Student: The target is a bacterial putative restriction endonuclease domain-containing protein.

Target sequence: MKWQEVIEHPSLQDLPFKIELNEYGKIEMSPASNRHGRLCNKISLIFVESGKEGEIYLRCSIDTRKGVKVADVAWSYPTFFAEYGEMTPLPVAPEICVEILSPSDSEREMAEKIDIYLAKGAQEVWLCDDDGNLRFYAPQGRIESSCIFPNFPRNILKN

Starting minibinder sequence: SNLTIDEYQELFLEHHRAVYGTDDGEMARIALKLFEDAKKDPLMAELIPEIAESLIEILRKAQ

The two are predicted to dock like this:
Amino acid sequence: MKWQEVIEHPSLQDLPFKIELNEYGKIEMSPASNRHGRLCNKISLIFVESGKEGEIYLRCSIDTRKGVKVADVAWSYPTFFAEYGEMTPLPVAPEICVEILSPSDSEREMAEKIDIYLAKGAQEVWLCDDDGNLRFYAPQGRIESSCIFPNFPRNILKN
Amino acid sequence: SNLTIDEYQELFLEHHRAVYGTDDGEMARIALKLFEDAKKDPLMAELIPEIAESLIEILRKAQ
């Protein structure tokens, strides 16, 4: 199945699920709770409040070796957006890809998500747990804070 | 396995009842609409095994 068929199919619109394609072109669905949406919103607002030029993406589809994956939040430099930003799915990952983890996600599943986005060109992959704690990853491994947003809070729910 | 759309629907409902104790609720209404659409749309019919497996996995993780 091609991604265009997924995004155009009336029966697959407005569902409370994140829809992805695996490496075999098969649909995979996962729940998208209100908490998941609130965490995505909080991350997006912090990107905006930083004042750094760039583009923010919600539910950003990216063509990868493991199929079409959808980053919960993504951020790109203006130059990335000028070249790729209207493509669906993106053929290259934005510089930052953020995944909101469910409590049921294993460490293996998390490691795979990180590797998929980094291999597709992301500079950083961020994992946000259910408590709003961020972990930041670059190609060299885990890092203590973002190199692109060095003041981004490590917990997005603390004020 | 080569389950029919109705067999996948019943398999889904068995798992839904195990979690929620009923055939009712928002997830059940969404799923039943997808199964109904598949009876009228060949592309949806081809997707039913994948959709049903994903929904059942969501229910298993909720237990």

The structures and outcomes here are all computed predictions, untested by experiment.

Does changing the binder's lysine 61 to isoleucine make it bind better?

Tutor: Yes, predicted binding goes up. Lys61, in helix 3, only grazes the target's Ser104 and Glu109, whereas isoleucine rests against target Pro31 and Ser104. A branched hydrocarbon probably suits the proline ring better than a flexible, charged side chain. This mutant becomes the running best.

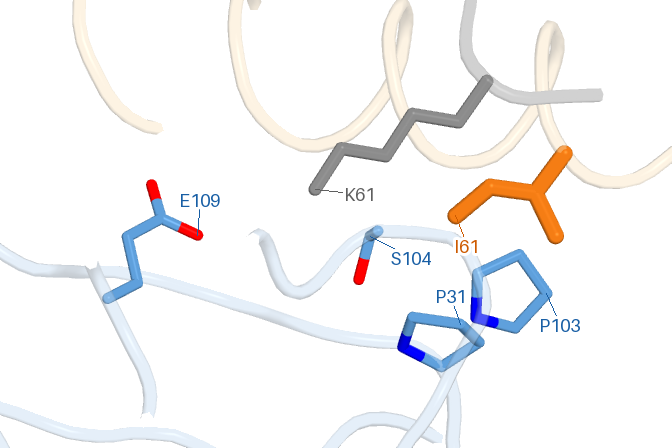
Lysine 61 to isoleucine near target Pro31 and Ser104, with the old side chain gray, the new one orange and target residues blue. These views use one predicted model apiece and draw its polar contacts as dashes; a bond that most other predictions lack is treated as absent in the text.

Student: What is your verdict on adding tyrosine 8 to leucine, leucine 47 to phenylalanine and glutamate 50 to aspartate?

Tutor: Favourable; modelled binding rises, and all three carry forward. In helix 3, Phe47 keeps leucine's contact with target Ile27 and trades Met1 and Lys26 for Lys2, Glu5, Val6 and Leu12. Binder Asp50 stays against target Lys26 and adds Ile27. Position 8, in helix 1, makes no lasting contact either way. The ring's broader reach may help, but the credit cannot be divided.

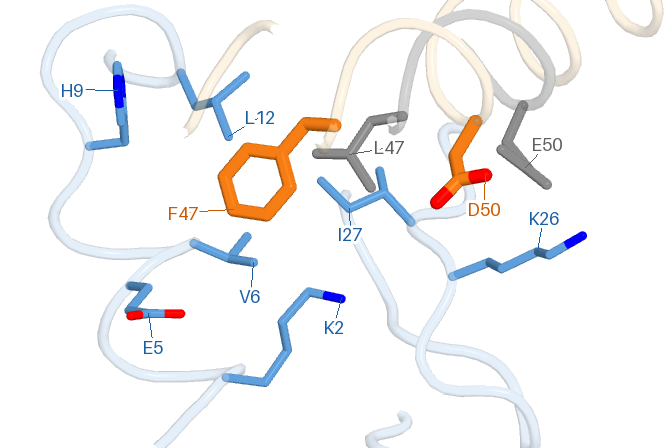
Leucine 47 to phenylalanine and glutamate 50 to aspartate, with target Val6, Leu12, Lys26 and Ile27.

Student: Assume we introduce leucine 34 to alanine, phenylalanine 47 to histidine and serine 54 to aspartate. Is binding predicted to drop?

Tutor: Yes, it is predicted to drop steeply, with no reliable bound structure to inspect. Alanine may be too short to replace Leu34 of helix 2 against target Ser11 and Leu15. Histidine makes position 47 more polar, and aspartate puts a charge where binder Ser54 hydrogen-bonds to the target's Met29 backbone. Any of these could contribute.

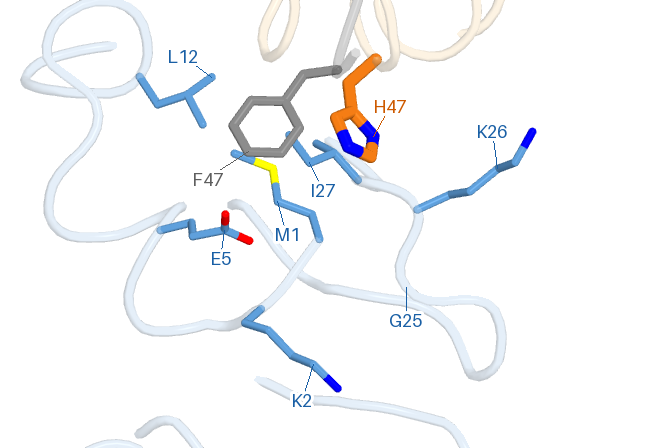
Phenylalanine 47 to histidine, with target Lys2, Glu5, Leu12 and Ile27.

Student: Does aspartate 41 to asparagine weaken or strengthen binding?

Tutor: It greatly weakens predicted binding. Asp41, in a binder loop, hydrogen-bonds to target His9, which asparagine hardly reaches. Contacts with target Leu15 and Val6 also disappear elsewhere. Since the two side chains are similar in size, the charged carboxylate is probably the better partner for histidine.

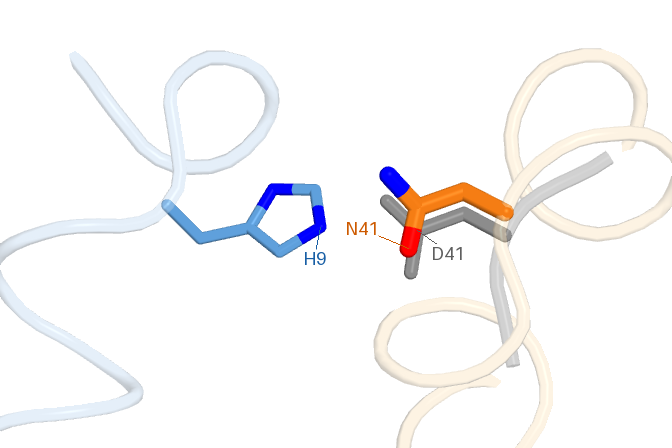
Aspartate 41 to asparagine beside target His9.

Student: If we introduce phenylalanine 47 to glutamine, should we expect the binder to improve?

Tutor: Yes, improvement is expected, and this becomes the running best. Glutamine gives up most of the ring's contacts, lies against target Met1, Lys26 and Ile27, and hydrogen-bonds to the backbone of Gly25 and Ile27. An amide can both donate and accept hydrogen bonds, which likely suits this target strand better than a nonpolar ring does.

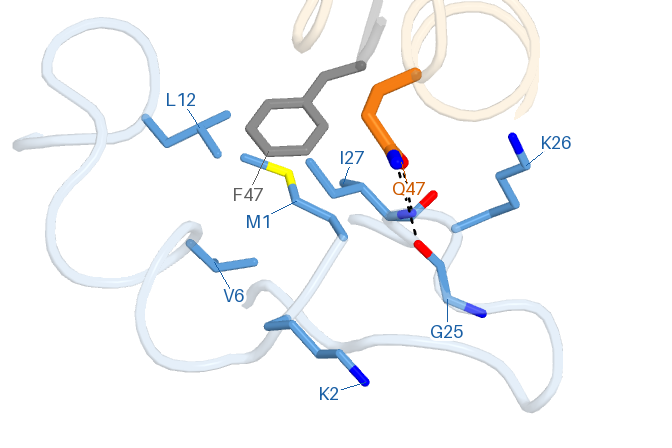
Phenylalanine 47 to glutamine, with target Met1, Gly25, Lys26 and Ile27.

Student: Is complex formation favoured or disfavoured by leucine 43 to tyrosine, methionine 44 to tyrosine and serine 54 to methionine?

Tutor: Strongly disfavoured in the prediction, which cannot place the binder with confidence. In the running best, these helix 3 residues meet target Met1, the His9 region and Met29, respectively. Two bulky rings may crowd the interface, and methionine lacks serine's hydrogen-bonding hydroxyl.

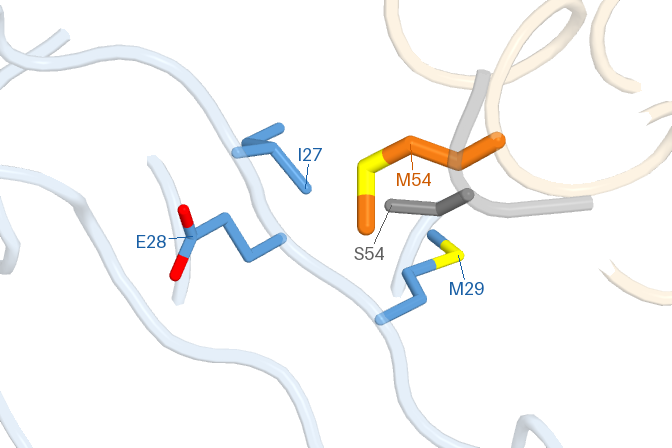
Serine 54 to methionine, with target Ile27, Glu28 and Met29.

Student: Do leucine 43 to arginine, glutamine 47 to proline and isoleucine 58 to glutamate make it bind better?

Tutor: No, it is predicted to bind far worse, and the binder shifts. Its Arg43 loses leucine's contact with target Met1, its Pro47 lacks glutamine's backbone hydrogen bonds, and its Glu58 loses target Phe17 and Met29. The bond to target His9 goes too. Proline may distort helix 3, while glutamate seems a poor match for a greasy patch.

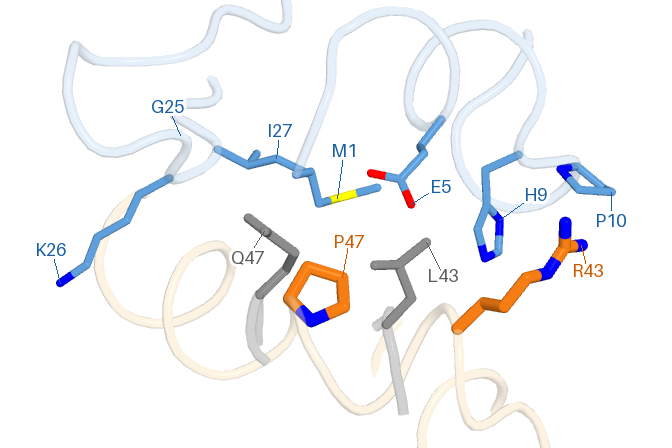
Glutamine 47 to proline and leucine 43 to arginine, with target Met1, His9, Gly25 and Ile27.

Student: What verdict would you give isoleucine 61 to tryptophan?

Tutor: Neutral; computed binding is flat, so isoleucine stays. In the running best, Ile61 now only brushes target Pro31 and Ser104. Tryptophan settles against target Pro103 and Ser104, but that contact may be too peripheral to matter.

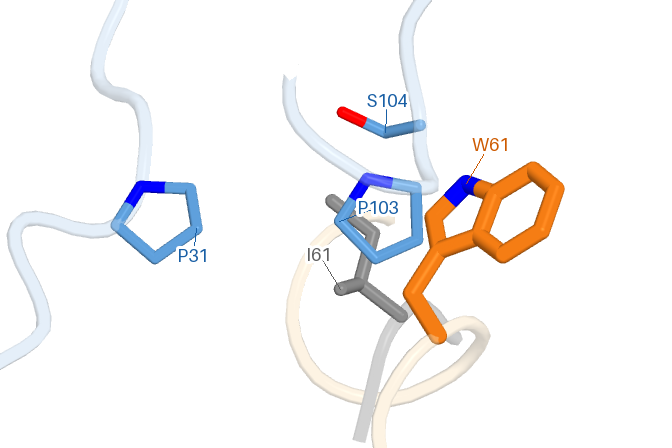
Isoleucine 61 to tryptophan, with target Pro31, Pro103 and Ser104.

Student: Suppose we change methionine 44 to asparagine. Is binding predicted to drop?

Tutor: Yes, a large drop is predicted, and no dependable complex emerges. Binder Met44 nestles against target His9, Ser11 and Leu12. Shorter, polar asparagine probably cannot fill the space that flexible, nonpolar methionine occupies.

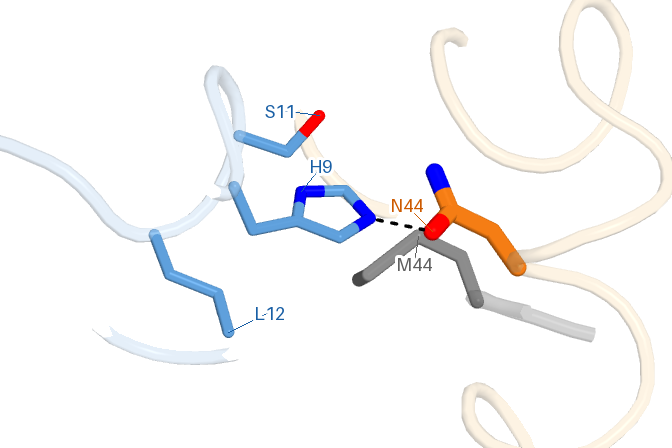
Methionine 44 to asparagine, with target His9, Ser11 and Leu12.

Student: Do isoleucine 30 to threonine, leucine 34 to phenylalanine and isoleucine 58 to valine weaken or strengthen binding?

Tutor: They sharply weaken modelled binding and leave the binder's placement uncertain. In the running best, Ile30 of helix 2 covers target Pro16 and Phe17, while binder Ile58 meets target Phe17 and Met29 through Pro31. Threonine and valine offer less nonpolar surface, and phenylalanine may fit poorly beside target Ser11 and Leu15. Their separate effects are unknown.

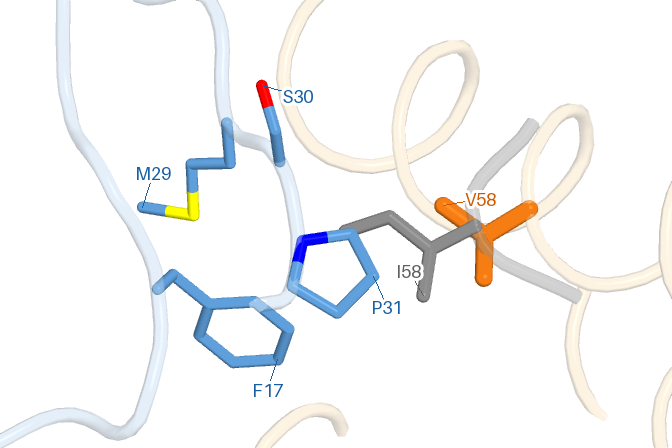
Isoleucine 58 to valine, with target Phe17, Met29, Ser30 and Pro31.

Student: With glutamine 47 to leucine, aspartate 50 to glutamine and serine 54 to asparagine, should we expect improvement?

Tutor: No, expect a steep decline. Binder Leu47 still touches target Met1 and Ile27 but loses glutamine's hydrogen bonds. The binder's Gln50 and Asn54 both bond to the target's Ile27 backbone, and Asn54 keeps the bond to target Met29. New hydrogen bonds along the strand apparently do not guarantee a better fit, though position 47 cannot be blamed alone.

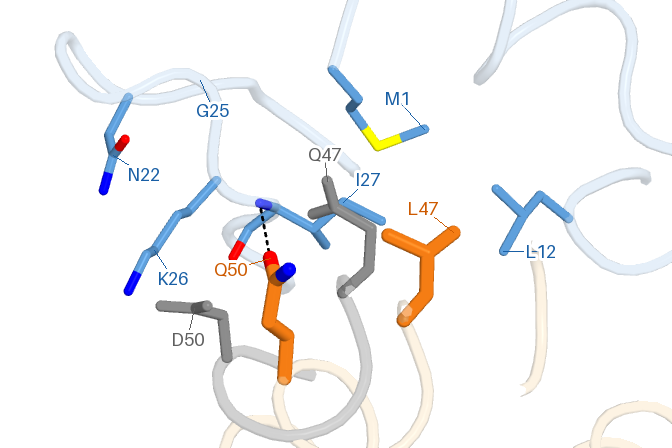
Glutamine 47 to leucine and aspartate 50 to glutamine, with target Met1, Gly25, Lys26 and Ile27.

Student: Is complex formation favoured or disfavoured by isoleucine 61 to methionine?

Tutor: Neither; it is predicted to be about the same, and the running best stands. Methionine leans on target Pro31, while binder Ile58 loses touch with target Met29. Position 61 seems to tolerate quite different hydrophobic shapes.

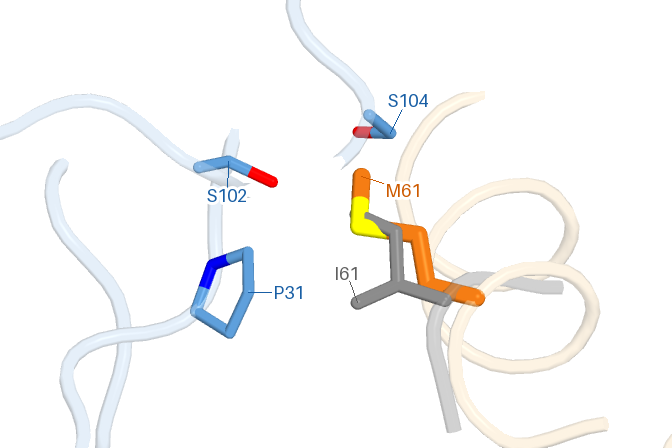
Isoleucine 61 to methionine, with target Pro31, Ser102 and Ser104.

Student: Do methionine 44 to leucine, glutamine 47 to leucine and aspartate 50 to glutamine improve binding?

Tutor: No, predicted binding is much worse. Binder Leu44 keeps target His9 but loses Ser11 and Leu12, perhaps because branched leucine lacks methionine's reach. Binder Leu47 again forfeits the backbone hydrogen bonds, and Gln50 simply rests on target Lys26, as aspartate does. Both losses may count.

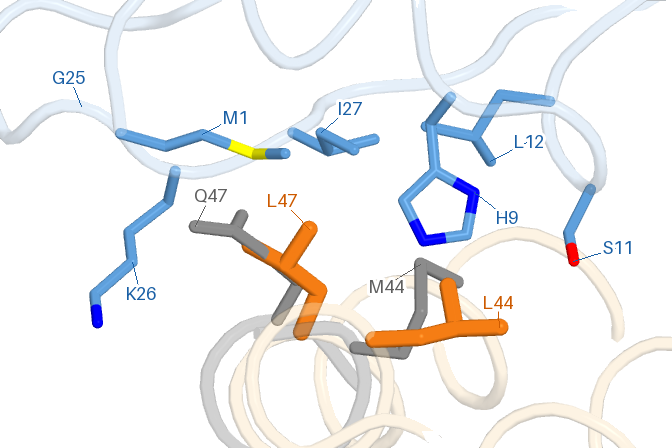
Glutamine 47 to leucine and methionine 44 to leucine, with target His9, Leu12, Gly25 and Ile27.

Student: And your verdict on methionine 44 to glutamate?

Tutor: Unfavourable; computed binding falls a long way, with no trustworthy bound arrangement. Glutamate has much of methionine's length, but burying its charge against target Ser11 and Leu12 is probably costly. Together with the asparagine mutant, this suggests the site needs nonpolar character.

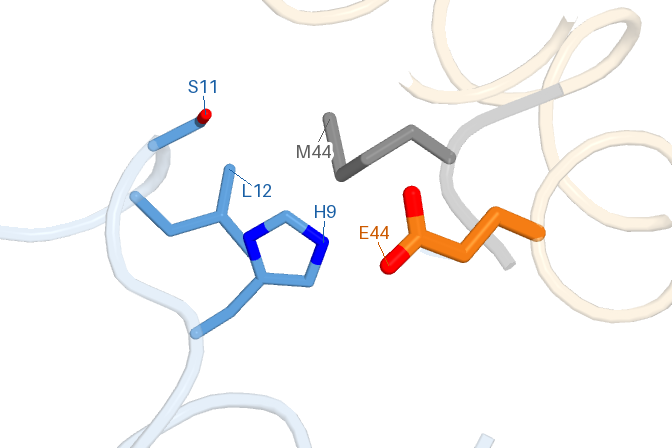
Methionine 44 to glutamate, with target His9, Ser11 and Leu12.

Student: Assume aspartate 41 to threonine, methionine 44 to histidine and glutamine 47 to methionine. Is binding predicted to drop?

Tutor: Yes, it is predicted to drop heavily. No credible complex is available, so the explanation rests on the old contacts. The mutant removes the carboxylate facing target His9, the nonpolar chain against Leu12 and the amide that bonds to Gly25 and Ile27.

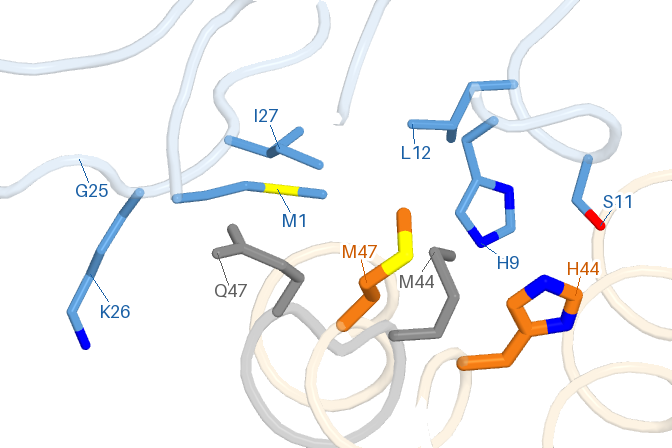
Glutamine 47 to methionine and methionine 44 to histidine, with target His9, Leu12, Gly25 and Ile27.

Student: Does serine 54 to lysine weaken or strengthen binding?

Tutor: It weakens predicted binding severely. Lysine lies against target Glu28 without forming a salt bridge, and loses serine's contact and backbone hydrogen bond with target Met29. Contacts with target Leu15 and Ser30 also vanish elsewhere. A small hydroxyl probably lets helix 3 sit against the strand in a way that long, charged lysine cannot.

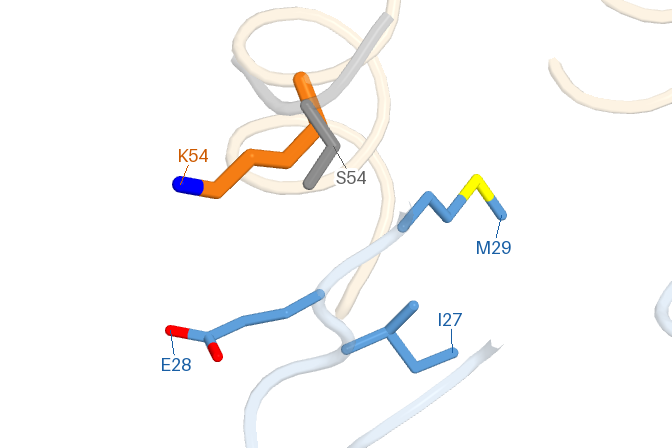
Serine 54 to lysine, with target Ile27, Glu28 and Met29.

Student: Which design ranks best overall?

Tutor: The one that differs from the start by tyrosine 8 to leucine, leucine 47 to glutamine, glutamate 50 to aspartate and lysine 61 to isoleucine. It is predicted to bind far better than the start, with a confidently modelled interface.

Its sequence: SNLTIDELQELFLEHHRAVYGTDDGEMARIALKLFEDAKKDPLMAEQIPDIAESLIEILRIAQ

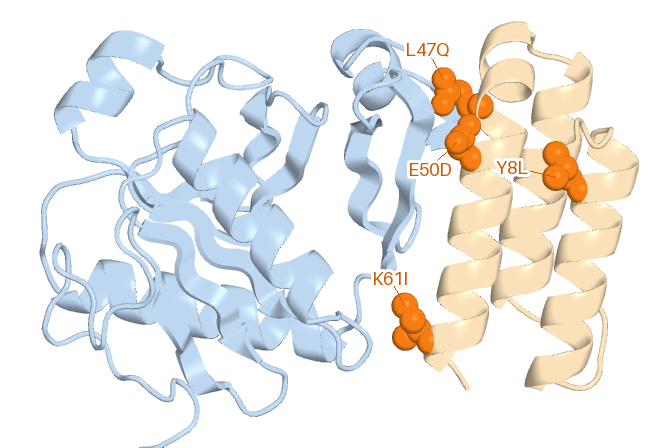
The whole final complex, with the target pale blue, the binder pale orange and side chains that differ from the start as orange spheres.

Student: So what does this target want from a binder?

Tutor: The predictions favour hydrogen bonds to the target's strand backbone, from glutamine at binder position 47 to Gly25 and Ile27, and from a small serine at 54 to Met29. They also favour aspartate at 41 facing target His9, and flexible, nonpolar methionine at 44 against target His9, Ser11 and Leu12. Single mutations support each choice.

The binder's hydrophobic Met27, Ile30, Leu34, Ile51, Leu55 and Ile58 cover the target around Leu15, Phe17 and Met29, though none is varied alone. At 61, isoleucine outranks lysine, and methionine or tryptophan does about as well as isoleucine.

The predictions argue against asparagine at 41, polar or charged residues at 44, lysine at 54, and giving up the amide at 47.